The binder covers two kinds of surface on single-stranded DNA-binding protein from Atlantibacter: a group of β-strands with their adjoining loops, and a C-terminal tail rich in proline, phenylalanine and acidic residues.

Target: MAINTITVSGNVGKDAVLRVTPNGKHIASFSLPAKAGFGDNEKTSWLNCKMFGSMAEKLSAAIVKGAKVTVSGEFLVEEWTRQDGTQAQMPTILVRDIDLPPRGTASNDAPRQQPRQQHRQTQTMNEPPMNFDDDAPF

Starting binder: GYELYYDEDKERFILIRGNLAVALYKNGYVRFYYRFKNSYGEDDYESALFRITDAEYALEIAEREFKLSIEDFLILKELMKAAIKLYEENQ

Computed backbone of the complex, before any changes:
Amino acid sequence: MAINTITVSGNVGKDAVLRVTPNGKHIASFSLPAKAGFGDNEKTSWLNCKMFGSMAEKLSAAIVKGAKVTVSGEFLVEEWTRQDGTQAQMPTILVRDIDLPPRGTASNDAPRQQPRQQHRQTQTMNEPPMNFDDDAPF
Amino acid sequence: GYELYYDEDKERFILIRGNLAVALYKNGYVRFYYRFKNSYGEDDYESALFRITDAEYALEIAEREFKLSIEDFLILKELMKAAIKLYEENQ
């Protein structure tokens, strides 16, 4: 197997967007700045990160603007034609692993603390609508 | 223009035109939908869920990832502008 691995740490630029494809797959997208070089030659490249499947569904709500994350995965440059006919490129990480900082009370799902925090956690963190298959207004 | 109605069952505003729809939820979440015919000739759709404050980013993703015609993309942008205005008016 060929080796293609990139690991980047940084602060997320915007909240992740969660996409659902026609076959029901979840894809979460977010941006991550990769810094390279030293001193006056330091450069930042904004990378498009894509997460797939249950990882995307379970973690996308935690990937908010400013969150410090580390991603590891495969690197490629995606290409497409813009609406105005010009060619575009987007350096992309297909995420295999992500490390997120704890969200303060995330570990509070442990039994010892759960009545008060569990109610609050459940209601505030799961506000997004979740019924994708029956949801289209068509 | 576009059609606008409130879906009481799912507690969301729906803005719809052609093959594009935008659902605006009370908590500031938005989902857009793109309808197309699958290889069996049946209606199918693709969607994206995001917070309304990230609408511009979601449109960038739509342009890149959803194979929208220029006409459909302009419709989506129009619906998104209307959804943002509706959200601001209902704060």

All structures and effects described here come from computation, and none was measured experimentally. Mutations are in the binder, and each design is compared with its parent, the best design up to that point.

A23H is expected to enhance affinity. Ala23, in the binder's third strand, makes no steady target contact, whereas histidine rests against target Pro137 and hydrogen-bonds to its backbone. Binder Ile14 and Ala21 lose contact with that proline, while Tyr45 gains it along with target Phe138. A polar ring probably suits this site because it can engage both the proline ring and the exposed main chain. This design becomes the parent.

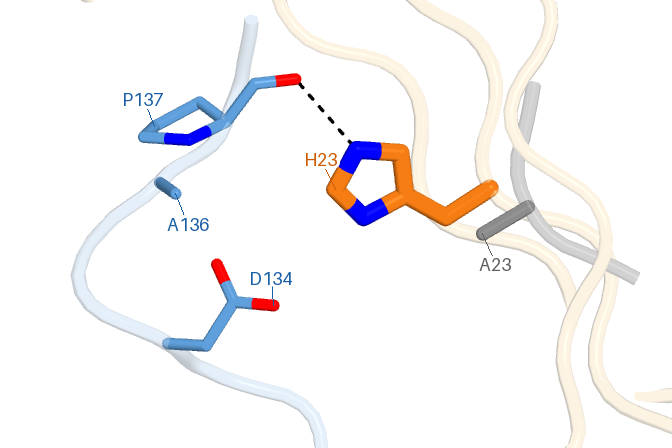
A23H near target Asp134, Ala136 and Pro137, with the old side chain gray, the new one orange and target residues blue. Only one of the repeated predictions is pictured each time, with dashes for its possible hydrogen bonds; the description keeps to bonds found in a majority of the models.

Y29W/E46D is computed to be favorable. In the binder's fourth strand, Tyr29 lies along target residues 126–129 and hydrogen-bonds to the Asn126 backbone. Tryptophan keeps the contacts with Glu127, Pro128 and Pro129, reaches Met125, and bonds to the backbone of Met125 and Glu127. In the fifth strand, Asp46 retains the glutamate's salt bridge to target Arg19 and its contact with Pro22, but loses Thr21. The larger indole plausibly fits the tail better, although neither mutation is tested alone. Both are carried forward.

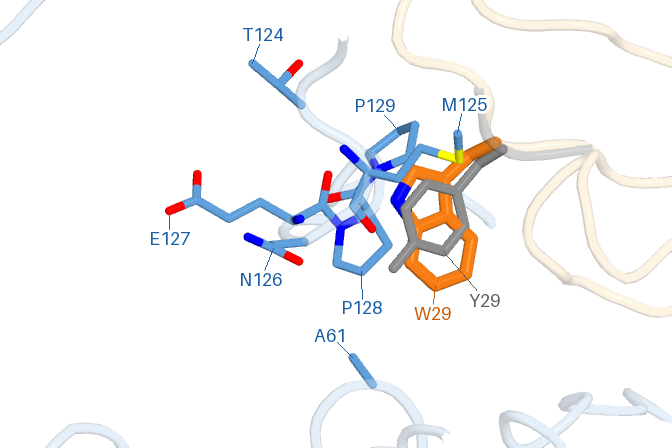
Y29W with target Ala61 and the segment from Thr124 to Pro129.

Y45I is predicted to be neutral. Tyr45, in the fifth strand, touches target Pro137 and Phe138, while isoleucine reaches only the proline. Binder Tyr33 picks up the Phe138 contact, which may compensate. The parent is retained.

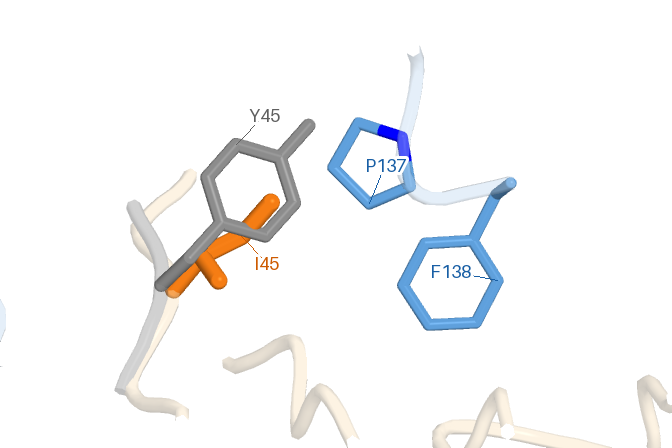
Y45I beside target Pro137 and Phe138.

Y57F is expected to reduce affinity sharply, and the design is set aside. Tyr57, in the binder's first helix, sits against target Lys14, Val17 and Phe30 and hydrogen-bonds to the Phe30 backbone. Phenylalanine lacks only the hydroxyl, suggesting that this bond is an important anchor. However, the variant cannot be placed on the target reliably, so its contacts are unknown and the explanation is tentative.

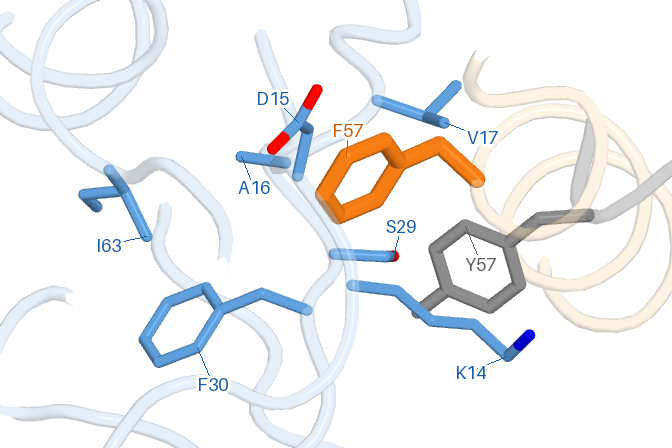
Y57F laid onto the parent's pose, near target Lys14, Val17, Ser29 and Phe30.

R35V is computed to leave affinity essentially unchanged and is not kept. Arg35, in the fourth strand, touches target Phe138 without forming a salt bridge. Valine contacts both Phe138 and Pro137, while binder Tyr45 loses Phe138. The site appears to use the side chain's hydrocarbon portion more than its charge.

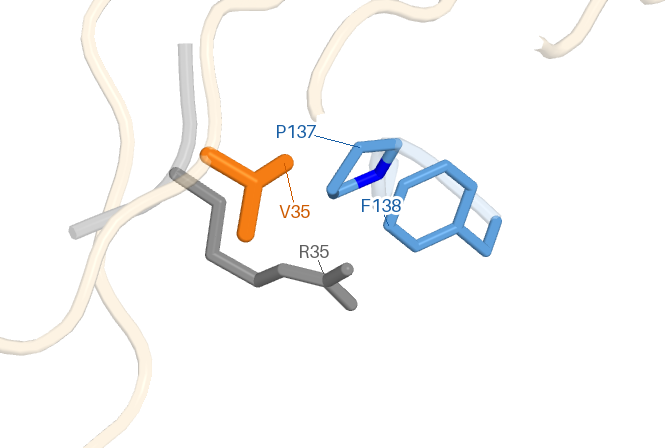
R35V beside target Pro137 and Phe138.

The charge reversal E63K is predicted to be neutral. Glu63, in the first helix, leans against target Gln83, which lysine only grazes. Neither has a charged partner, which may explain the tolerance. The parent stands.

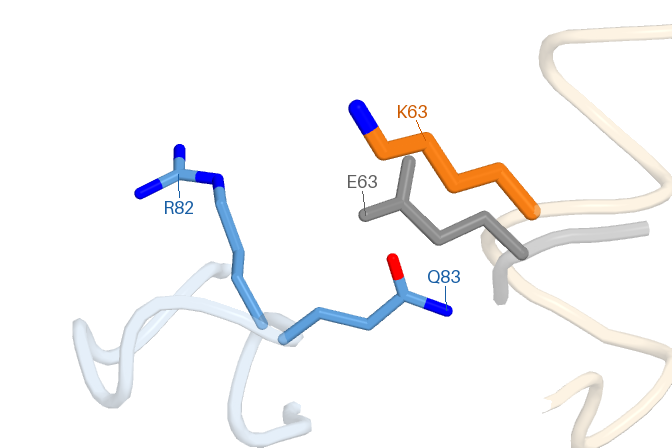
E63K near target Arg82 and Gln83.

For E65D, no appreciable change in affinity is expected. Glu65, in the first helix, forms salt bridges with target Arg19 and Lys50 but also lies close to the like-charged Glu78. The shorter aspartate loses the Arg19 bridge, while keeping the Lys50 bridge, a backbone hydrogen bond to Arg19 and the proximity to Glu78. The lost bridge thus seems dispensable. Glutamate is retained.

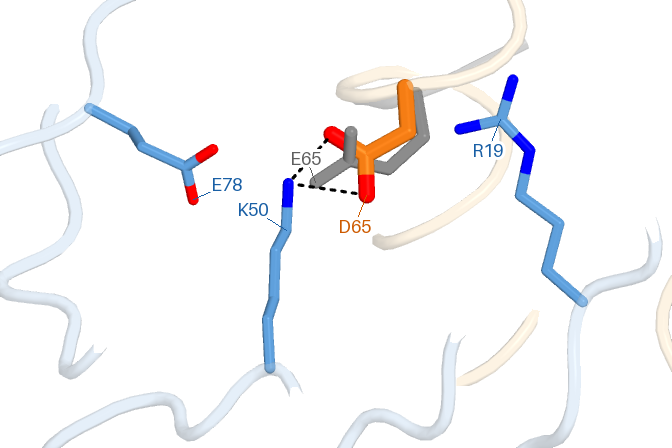
E65D among target Arg19, Lys50 and Glu78.

N19G is computed to be neutral and is not adopted. This binder loop position only brushes target Phe138 with either residue, so removing the side chain apparently costs little.

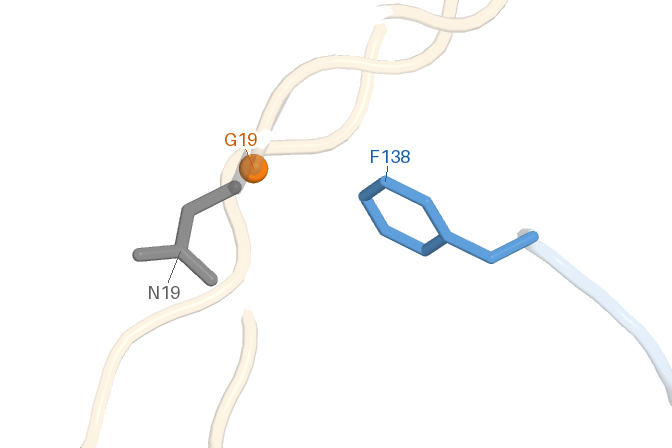
N19G near target Phe138.

R12A is predicted to make little difference. Arg12, in the second strand, forms a salt bridge with target Asp135, whereas alanine has no persistent contact. An exposed ion pair with a presumably mobile tail may contribute little, since water competes for both charges. The parent is unchanged.

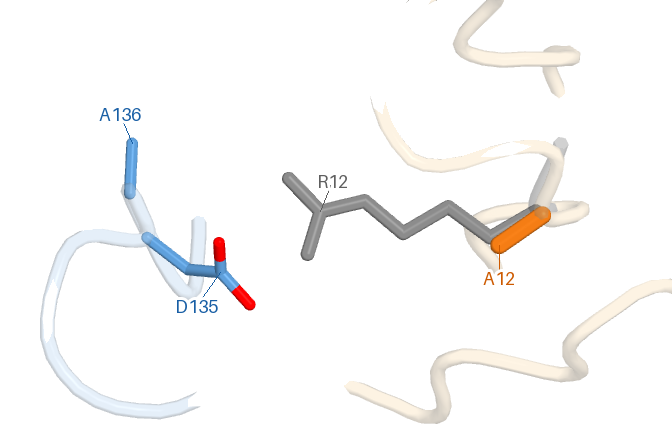
R12A near target Asp135 and Ala136.

R12Y/L49E is expected to leave affinity about the same. Tyr12 replaces the salt bridge to target Asp135 with a packing contact. In the fifth strand, Glu49 preserves the leucine's main-chain hydrogen bond with target Leu18 and its contacts with Leu18 and Phe132, but brings negative charge near Asp133. Binder Arg31 gains a salt bridge to Asp133, so opposing effects may cancel. Neither mutation is kept.

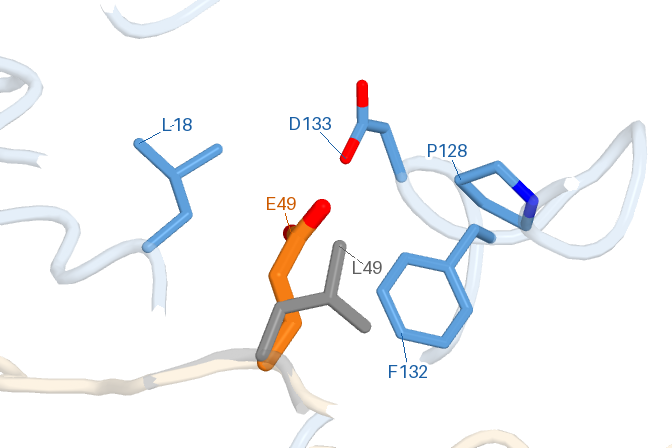
L49E with target Leu18, Pro128, Phe132 and Asp133.

N19S is computed to be neither favorable nor unfavorable. Like asparagine, serine makes only glancing contact with target Phe138, consistent with a peripheral position. Asparagine stays.

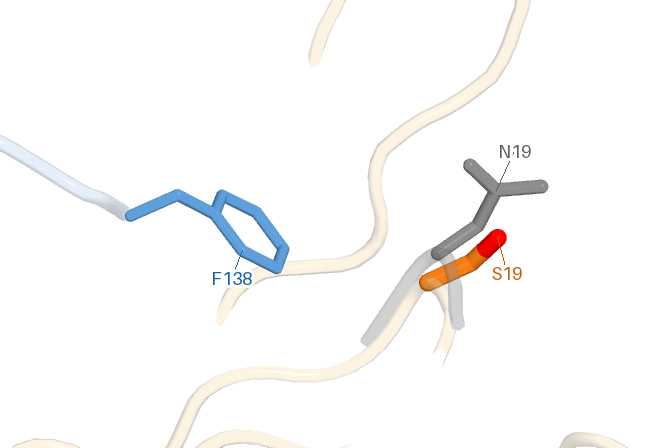
N19S near target Phe138.

L49F is predicted to be neutral and is not carried forward. Phenylalanine keeps the contact with target Phe132 and trades side-chain contact with Leu18 for Pro129. The main-chain bond to Leu18 persists with leucine, glutamate and phenylalanine, suggesting that strand pairing matters more here than side-chain identity.

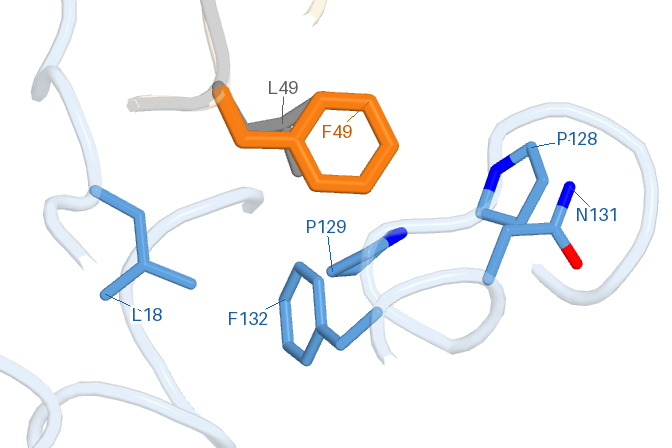
L49F with target Leu18, Pro128, Pro129, Asn131 and Phe132.

D54A is expected to enhance affinity. Asp54, in the loop before the first helix, places its carboxylate close to that of target Asp15. Alanine keeps the contact without the charge, and relief of repulsion is the likely benefit. Nearby, binder Arg51 loses its salt bridge to Asp15, but Thr53 gains a hydrogen bond to it, Ala58 meets target Val17, and Glu60 pairs with target Lys14. This design becomes the parent.

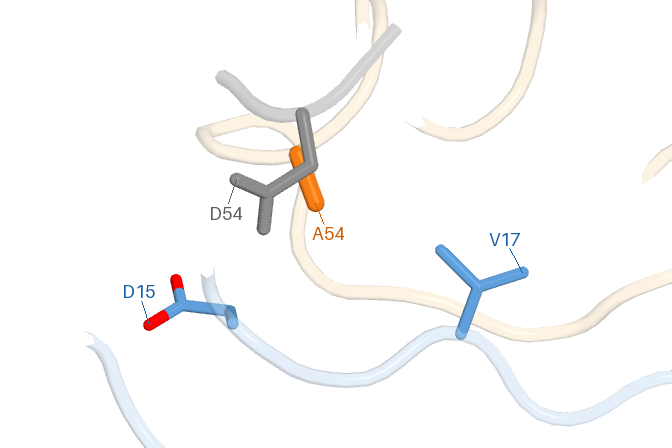
D54A beside target Asp15 and Val17.

Y25W is computed to have little effect on affinity. Tyr25, in the third strand, contacts target Pro129 and Phe132, while tryptophan touches only the proline. The larger ring evidently offers no extra grip here, and tyrosine is retained.

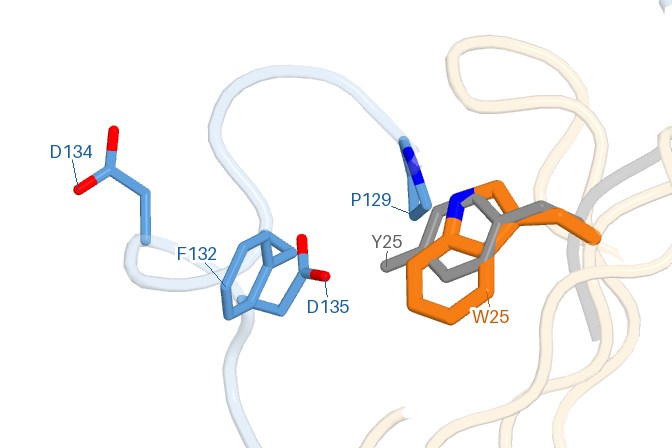
Y25W near target Pro129, Phe132, Asp134 and Asp135.

I16V is predicted to be neutral. Both branched side chains reach target Phe138 from the second strand, so isoleucine's additional carbon seems unnecessary. The parent stands.

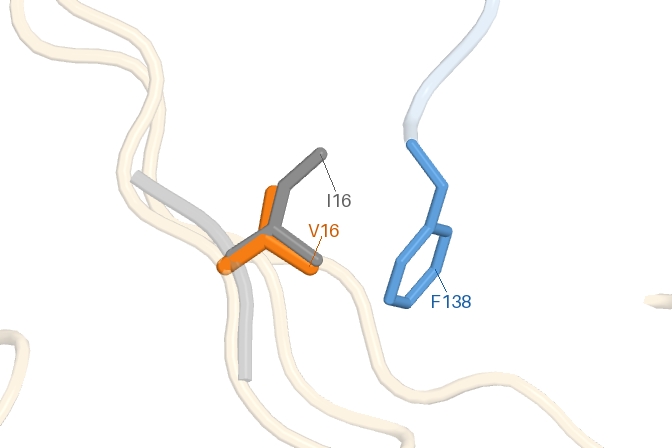
I16V beside target Phe138.

With N19Q/R35K, affinity is expected to remain similar. Gln19 is as marginal to target Phe138 as asparagine, and Lys35 preserves the arginine's contact with that ring. This agrees with the tolerance already seen at both positions, and neither mutation is adopted.

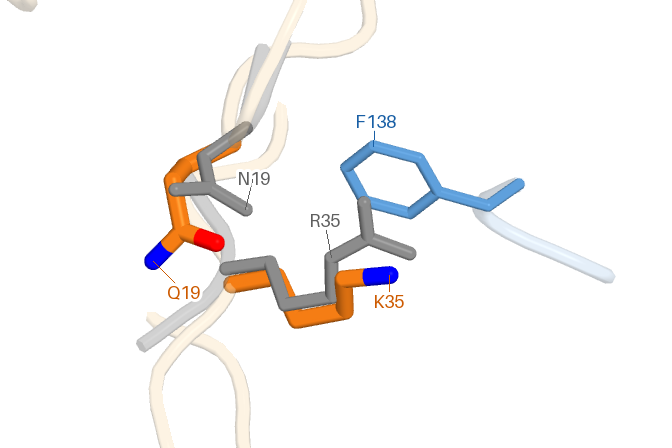
N19Q/R35K near target Phe138.

The best design overall carries A23H/Y29W/E46D/D54A. It is computed to be far more favorable than the starting binder, and its interface is modelled with confidence.

Final binder: GYELYYDEDKERFILIRGNLAVHLYKNGWVRFYYRFKNSYGEDDYDSALFRITAAEYALEIAEREFKLSIEDFLILKELMKAAIKLYEENQ

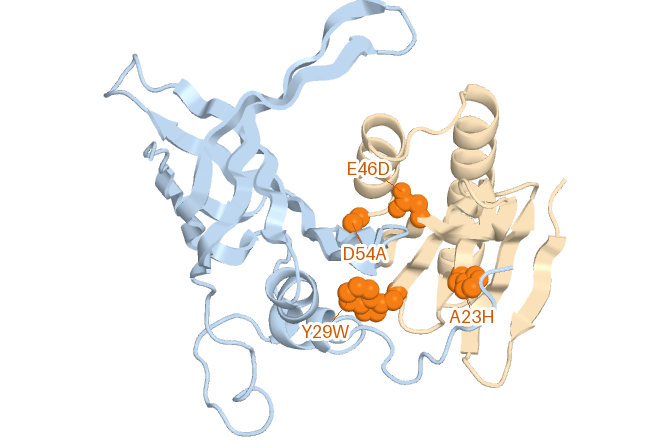
The final complex, with the target pale blue, the binder pale orange and the side chains that differ from the start as orange spheres.

On the folded part of the target, the predictions favor tyrosine at binder position 57, where it can bond to the target's Phe30 backbone, and a small uncharged residue at 54, opposite Asp15. Binder residues 47 and 49 pair through their main chains with target Val20 and Leu18, while binder Phe50, Ala58 and Ile61 cover target Val17. Acidic side chains at binder positions 46, 60 and 65 complement target Arg19, Lys14 and Lys50, with either acid tolerated at 65.

Along the tail, the predictions favor rings that can also hydrogen-bond to the target backbone: histidine at binder position 23 against Pro137, and tryptophan at 29 along Met125 to Pro129, the latter supported only in combination with Asp46. Binder positions 16, 35 and 45 offer nonpolar surface to target Pro137 or Phe138 and accept some variation, while the substitutions at 12, 19, 25, 49 and 63 bring no predicted gain. The features to avoid are a carboxylate facing target Asp15 and, above all, loss of the hydroxyl of binder Tyr57.